# Exploring a minibinder against a Limimaricola metal-binding protein

The starting design is a 90-residue minibinder that rests mainly its first and fourth helices against a loop-rich surface of its target, a metal-binding protein from Limimaricola. All structures and outcomes here come from computer models of the interface, not from measurements.

Target sequence, possibly one domain of the protein: MKTIRTLATATVFGFAALPVLAQSMTLHKDPNCGCCTAHAEYLRENGFEVEIRETYDLATVNKEAGVPLGQQGCHTAVVDGYAISGHVPADLIKRFLEEKPEGAIGLTLPGMPMGAPGMGDDPEAQLDVMLIDAEGVSHPYPAE

Starting design: GMKITKKEFVDLMFNIFQEMFGPSDKDDDVKRDIEDKVDGLDELSADDLSDDLLDKLIDLFRDYAPDEFNEDHLKMLKRRFYNVKRLLAQ

Co-folded model of the target and the binder:
């Protein structure tokens, strides 16, 4: 019963060694979308474990994930219960997954804007990434 | 049923175009021409996604990419259009 006092000091600093978590995600794409595959490879290079799942019914995937019809990218990844629609930069995904904004469903970058990851990869591109709230309303989610 | 805005519908159809052919210098013209096909509507319901509208979109995509637009693109556009129509009809 005297061992409790000697163990307390060794375990406190173990928490500082936690790695940046490699998040597993399922990326849903139309079979014919090449830029969607390029985004998946970009995400893998940025520490995500990505399983590609092809579908001919991305519309149902987006509906079930809560991505509004007018706010969709060309593919949708599901990670930790959140939707990531389109060519969202990895930094923003990582920040979002750390922050877990209250009521958020996920992030979207609508369309396939030039310079996005997997779409020309221009680090100076200004990408209009949006946060999707619990009611399906999109709000700016700027780079910081 | 549900409705979507004109802008939302235009963006959905333009996304399909970009999935097929990638981004190009003509993208603003393509998006404007899609918008013209639904001119006079502020919102669209499932009934607004008619076969006539689909035929106009098929012609538009083919006209912008006459050497590239093929049977797989046609099937993809039809499928994606009717998937949206189905969701609006729920």
């Amino acid at each position: 019963m005297k061992t409790i006092r000697t163990l307390a000091t060794a375990t406190v600093f173990g928490f500082a060694a936690l790695p940046v978590l490699a998040q597993s995600m399922t990326l849903h794409k139309d079979p014919n979308c090449g830029c969607c595959t390029a985004h998946a490879e970009y995400l893998r290079e940025n520490g995500f474990e990505v399983e590609i799942r092809e579908t001919y019914d991305l519309a149902t995937v987006n509906k079930e994930a809560g991505v509004p019809l007018g706010q969709q990218g060309c593919h949708t990844a599901v990670v930790d219960g959140y939707a990531i629609s389109g060519h969202v930069p990895a930094d923003l995904i990582k920040r979002f997954l750390e922050e877990k904004p209250e009521g958020a469903i996920g992030l979207t970058l609508p369309g396939m804007p030039m310079g996005a990851p997997g779409m020309g990869d221009d680090p100076e591109a200004q990408l209009d990434v949006m946060l999707i709230d619990a009611e399906g309303v999109s709000h700016p989610y700027p780079a910081e | 049923g549900m409705k979507i805005t004109k802008k939302e519908f235009v963006d959905l159809m333009f996304n399909i175009f970009q999935e097929m052919f990638g981004p190009s210098d003509k993208d603003d013209d393509v998006k404007r021409d899609i918008e013209d096909k639904v001119d006079g509507l502020d919102e669209l319901s499932a009934d607004d996604l008619s076969d006539d509208l689909l035929d106009k979109l098929i012609d538009l995509f083919r006209d912008y990419a006459p050497d590239e637009f093929n049977e797989d693109h046609l099937k993809m556009l039809k499928r994606r259009f009717y998937n949206v129509k189905r969701l609006l009809a729920q």

On the helix 1 side, binder I4 and L12 lean on target L69, binder N15 and Q18 hydrogen-bond to the target backbone, and binder E19 and P23 meet a patch of cysteine and methionine. On helix 4, binder R79 and R86 form salt bridges with target D30 and D57, respectively. Each design below is compared with the parent sequence, meaning the best one so far.

## N83R

What happens when arginine replaces this helix 4 asparagine? Predicted binding is much weaker. Binder N83 hydrogen-bonds to target D57, whereas the mutant cannot be placed reliably. Arginine complements aspartate in charge, but may be too long for this spot.

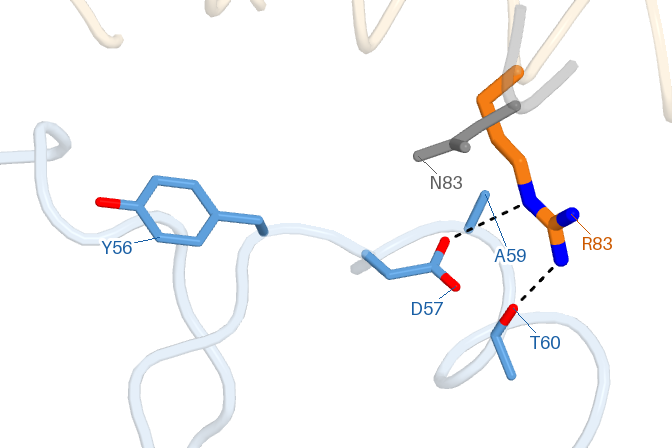
N83R near target Y56, D57, A59 and T60, with the old side chain gray, the new one orange and target residues blue. These views use one predicted model apiece and draw its polar contacts as dashes; the text follows the consensus of the predictions, so the two can differ.

## N15Q, M76R, N83T and R86Y

How do these changes across both helices fare? The design comes out far behind in the prediction. In the parent, binder N15 bonds to the backbone of target Q72, M76 grazes target D30, and N83 and R86 engage target D57. The mutant's placement is uncertain, and no single mutation can be blamed.

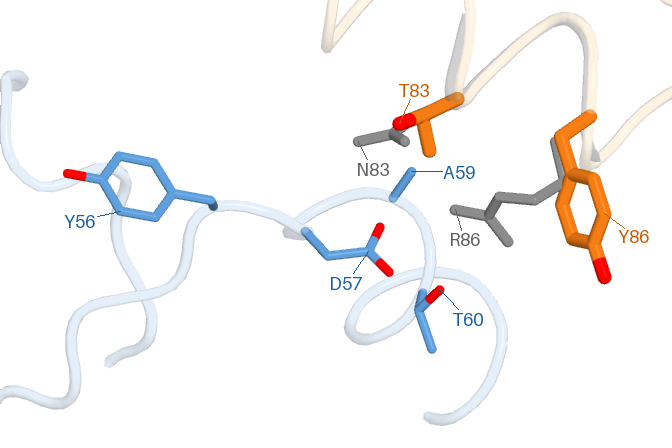
N83T and R86Y, overlaid on the parent's pose, near target Y56, D57, A59 and T60.

## E68H

Does swapping a loop glutamate for histidine matter? The mutation is predicted to be tolerated, with essentially no change. Neither side chain keeps contact with the target, which probably explains the indifference. The parent sequence stays.

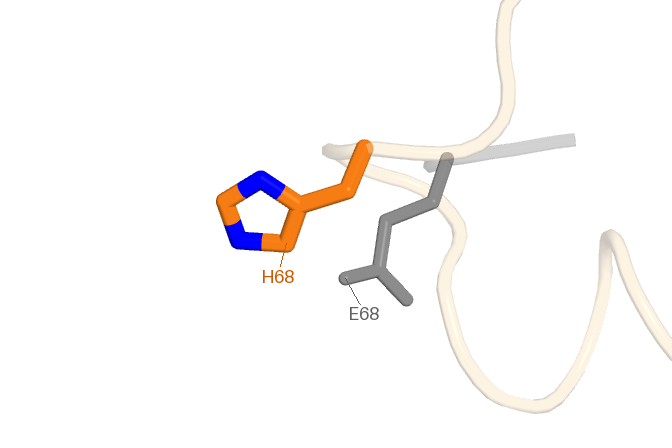
E68H, with no target residue close enough to draw.

## D11A, D52E, D72E and R86H

What follows from replacing three aspartates and an arginine? This design outperforms the parent in silico. Binder positions 11 and 72, previously without steady contacts, now brush target G70 and N32, while position 52 remains uninvolved. H86 gives up the salt bridge to target D57, and the unchanged binder R80 gains one with target D30.

The contacts do not reveal which mutation helps, but the bridge from position 86 appears dispensable in this setting. All four mutations enter the parent sequence.

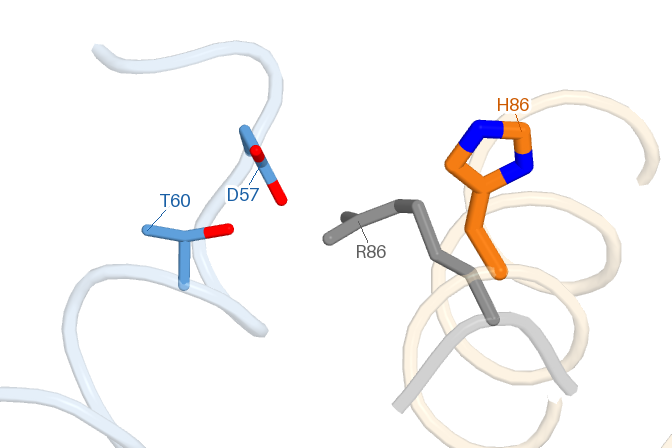
R86H beside target D57 and T60.

## K78R

And if one positive residue replaces another on helix 4? Predicted affinity is higher, and K78R is carried forward. Neither lysine nor arginine touches the target consistently here, so the contacts leave the gain unexplained.

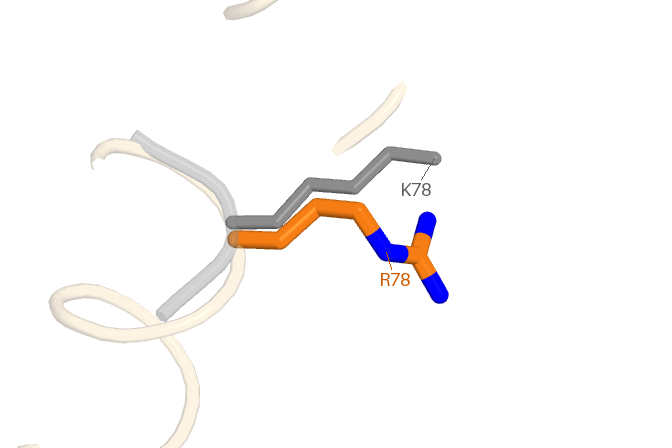
K78R, with no target residue within drawing distance.

## R79Q

How does glutamine compare with arginine one position along? It is predicted to be severely damaging. Binder R79 pairs with target D30, lies against target Y56 and bonds to that tyrosine's backbone. Glutamine keeps only the packing, and although binder R80 now also meets Y56, this apparently cannot make up for the lost polar interactions.

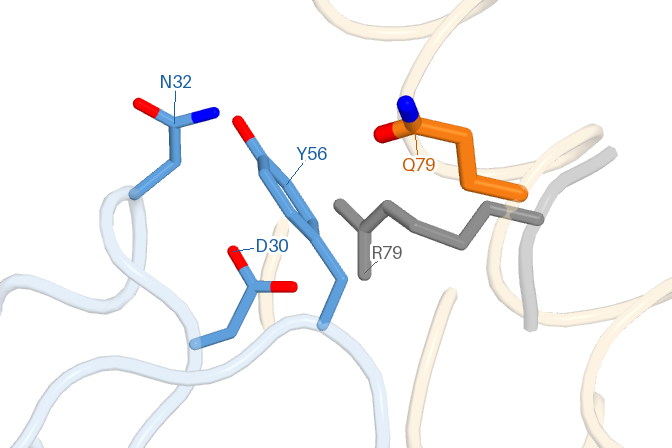
R79Q with target D30, N32 and Y56.

## R80Y

What does tyrosine do in place of the neighboring arginine? The design comes out far ahead in the prediction. Binder position 80 trades its salt bridge to target D30 for packing against target L58 and A59 and hydrogen bonds to target N62 and Q72. Tyrosine plausibly suits this mixed patch because its ring covers nonpolar surface while its hydroxyl reaches polar partners.

Helix 1 adjusts too. Binder A11 settles against target G70 as E8 leaves it, N15 gains a bond to that glycine's backbone, and L12 reaches target Q72. Binder E19 loses contact with target C33 but also escapes the like charge of target D30. R80Y joins the parent sequence.

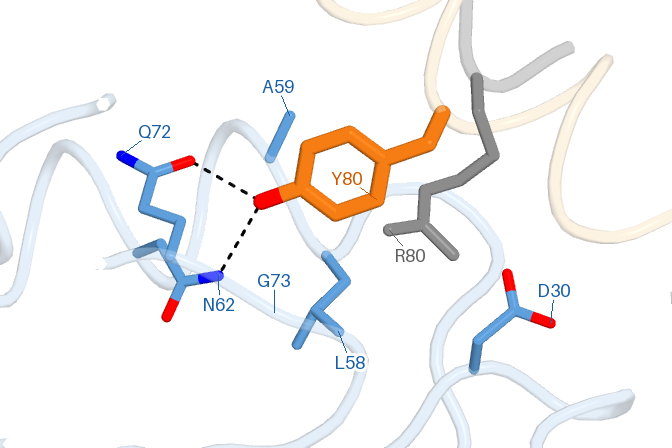
R80Y among target D30, L58, A59, N62 and Q72.

## L12Y, Q18V, R79M and Y80N

How does the new parent respond to these four mutations? Predicted affinity is far lower, and no dependable pose emerges. Methionine cannot reproduce binder R79's salt bridge, and asparagine lacks Y80's ring. Binder L12's fit against target L69 and Q18's bond to the target M112 backbone may also suffer, but the effects cannot be separated.

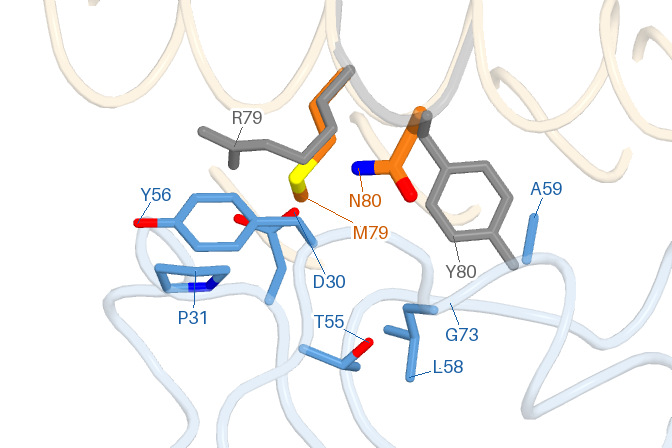
Y80N and R79M, overlaid on the parent's pose, near target D30, Y56, L58 and A59.

## E72R

What does reversing the charge at binder position 72 do? Predicted binding is about the same, so the parent keeps glutamate. Both residues touch target N32 and hydrogen-bond to it, arginine through the target's backbone. Since that partner is neutral, the sign of the charge may matter little.

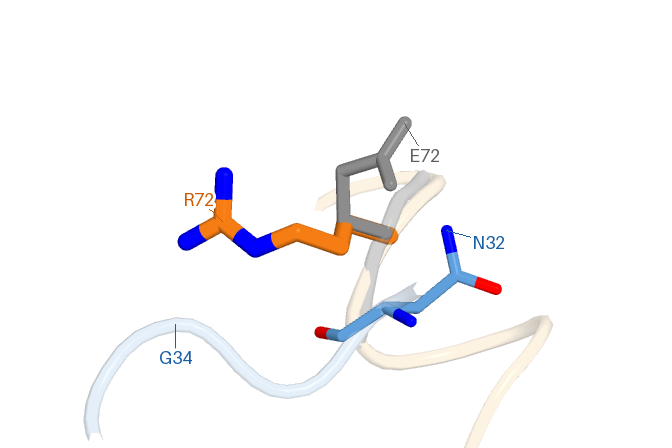
E72R next to target N32 and G34.

## N15L, E19Y, V84F and L87Q

Where does this redistribution of polar and nonpolar residues lead? The design underperforms badly in silico and has no trustworthy placement. In the parent, binder N15 bonds to the backbone of target G70 and Q72, and E19 to that of target C74. Binder V84 skims target A59 and L69, while L87 rests on target A59 and K63. Lost hydrogen bonds or crowding by the new rings could each contribute.

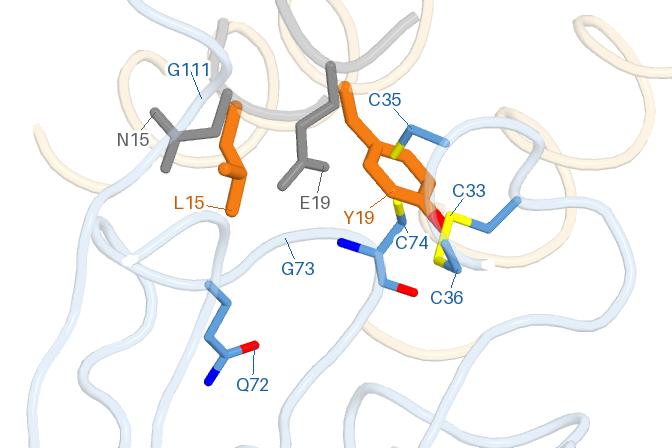
E19Y and N15L, overlaid on the parent's pose, near target C33, Q72, G73 and C74.

## Q18D, E19D, E72Q and R79Q

What if all four replacements remain polar? Predicted binding is far weaker, with the pose unresolved. The shorter aspartates may fail to reach the backbone of target M112 and C74, and E72Q alters a partner of target N32. R79Q was already costly alone in an earlier parent, so this result says little about the other three.

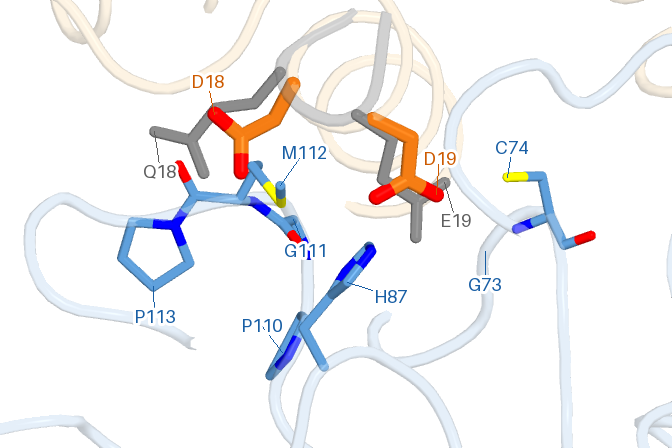
E19D and Q18D, overlaid on the parent's pose, near target G73, C74, G111 and M112.

## M76Y

How does a ring fare in place of this methionine? It comes out far behind in the prediction. In the parent, binder M76 nestles among target D30, N32, C33 and C74. The mutant yields no reliable complex, suggesting that a flexible chain fits where a broad, rigid ring does not.

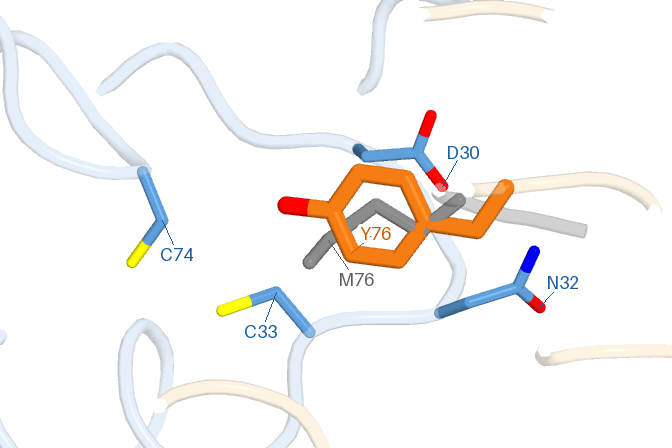
M76Y among target D30, N32, C33 and C74.

## R79V

What about a small hydrophobic residue at binder position 79? Predicted affinity is much lower. Valine still touches target Y56 but loses arginine's salt bridge to target D30 and hydrogen bond to target N32. Binder E72's bond and K75's contact with N32 also vanish, and binder N15 replaces Q18 against target G111. As with glutamine, contact with Y56 seems insufficient without arginine's reach and charge.

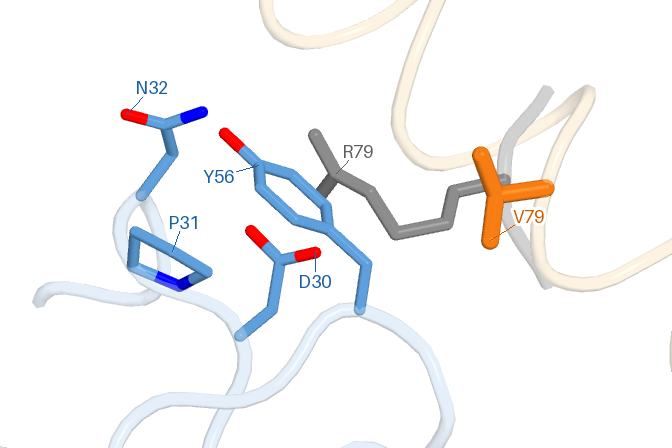
R79V with target D30, P31, N32 and Y56.

## E8L, E19I, E72L and Y80V

What comes of introducing four aliphatic side chains? The combination is predicted to be highly damaging, and its binding geometry is unclear. Binder E8 lies against target L69, where leucine looks reasonable. However, the new side chains cannot make the hydrogen bonds of binder E19, E72 and Y80, a possible shared cause.

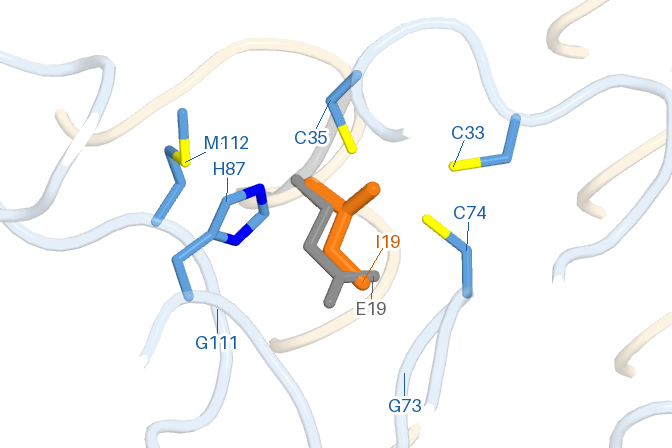
E19I, overlaid on the parent's pose, near target G73, C74, G111 and M112.

## E8Q, L12Y, E19D and N83H

How does this mix of size and charge changes perform? It heavily underperforms the parent in silico, without a settled pose. Binder E8 and L12 both meet target L69 in the parent, E19 reaches the target C74 backbone, and N83 bonds to target D57 and the backbone of Y56. Extra bulk at 12 or 83, or shorter reach at 19, could disturb that fit.

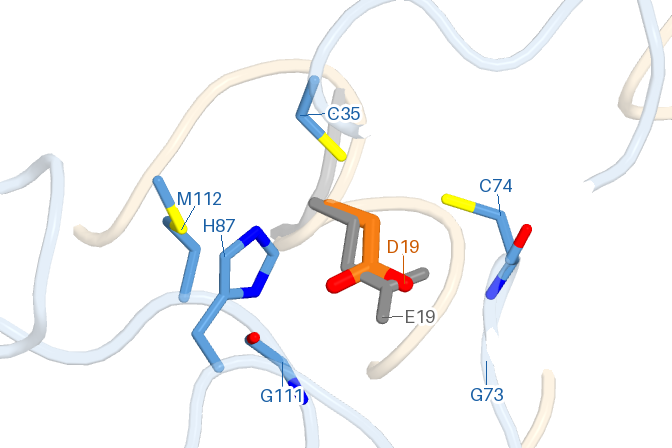
E19D, overlaid on the parent's pose, near target G73, C74, H87 and G111.

## N15D

Does it matter whether binder position 15 is an amide or an acid? With aspartate, predicted binding is much weaker, and the binder's position becomes uncertain. N15 touches target P110 and bonds to the backbone of target G70 and Q72. Aspartate has nearly the same shape but lacks the amide's hydrogen-bond donor, and its charge probably sits poorly beside backbone carbonyls.

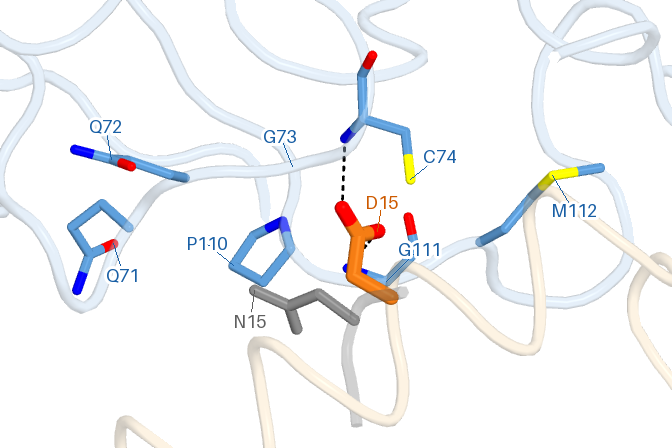
N15D near target Q71, Q72, G73 and P110.

## Q18Y, E19G, G22D and R79L

What results from changing helix 1, the following loop and helix 4 together? The design falls far behind in the prediction, with no credible pose. Glycine removes the binder E19 side chain, leucine cannot form R79's salt bridge, and tyrosine may disrupt Q18's fit at target G111 and M112. G22D adds charge where the binder lightly touches target M112 and M119. Any of these could contribute.

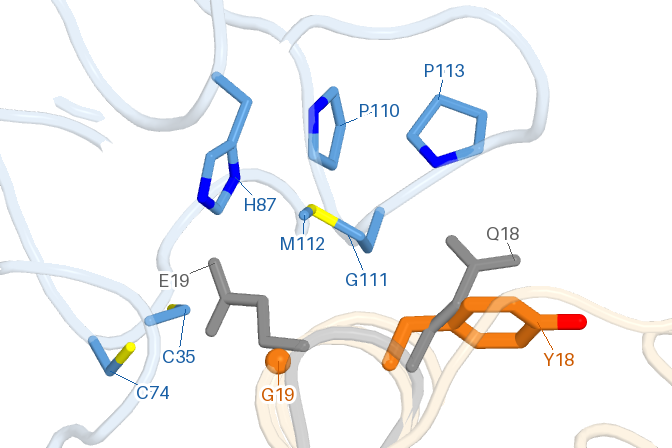
E19G and Q18Y, overlaid on the parent's pose, near target C74, P110, G111 and M112.

## The resulting design and what the target favors

The best design carries D11A, D52E, D72E, K78R, R80Y and R86H. Its predicted binding is far stronger than the starting design's, and its interface is modelled with confidence.

Final sequence: GMKITKKEFVALMFNIFQEMFGPSDKDDDVKRDIEDKVDGLDELSADDLSDELLDKLIDLFRDYAPDEFNEEHLKMLRRYFYNVKHLLAQ

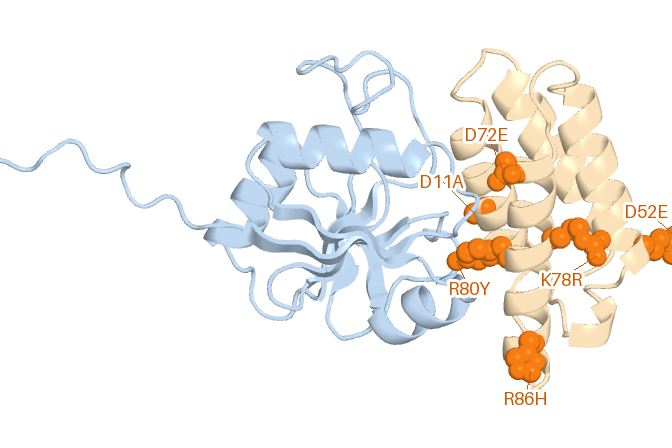
The final complex, with the target pale blue, the binder pale orange and side chains that differ from the start as orange spheres.

On binder helix 4, the predictions favor arginine at 79 to pair with target D30, and tyrosine at 80 to cover target L58 and A59 while bonding to N62 and Q72. They also prefer flexible methionine over tyrosine at 76, and compact asparagine over arginine at 83.

On binder helix 1, they favor a neutral asparagine at 15 for bonding to the target's loop backbone. Binder Q18 and E19 make backbone bonds too, and L12, with L87 on helix 4, supplies nonpolar contact, although these four are tested only in combinations.

Binder positions 68 and 72 tolerate histidine and arginine, respectively. The changes to avoid, according to the predictions, are shorter, uncharged residues at 79, negative charge at 15, and added bulk at 76 or 83.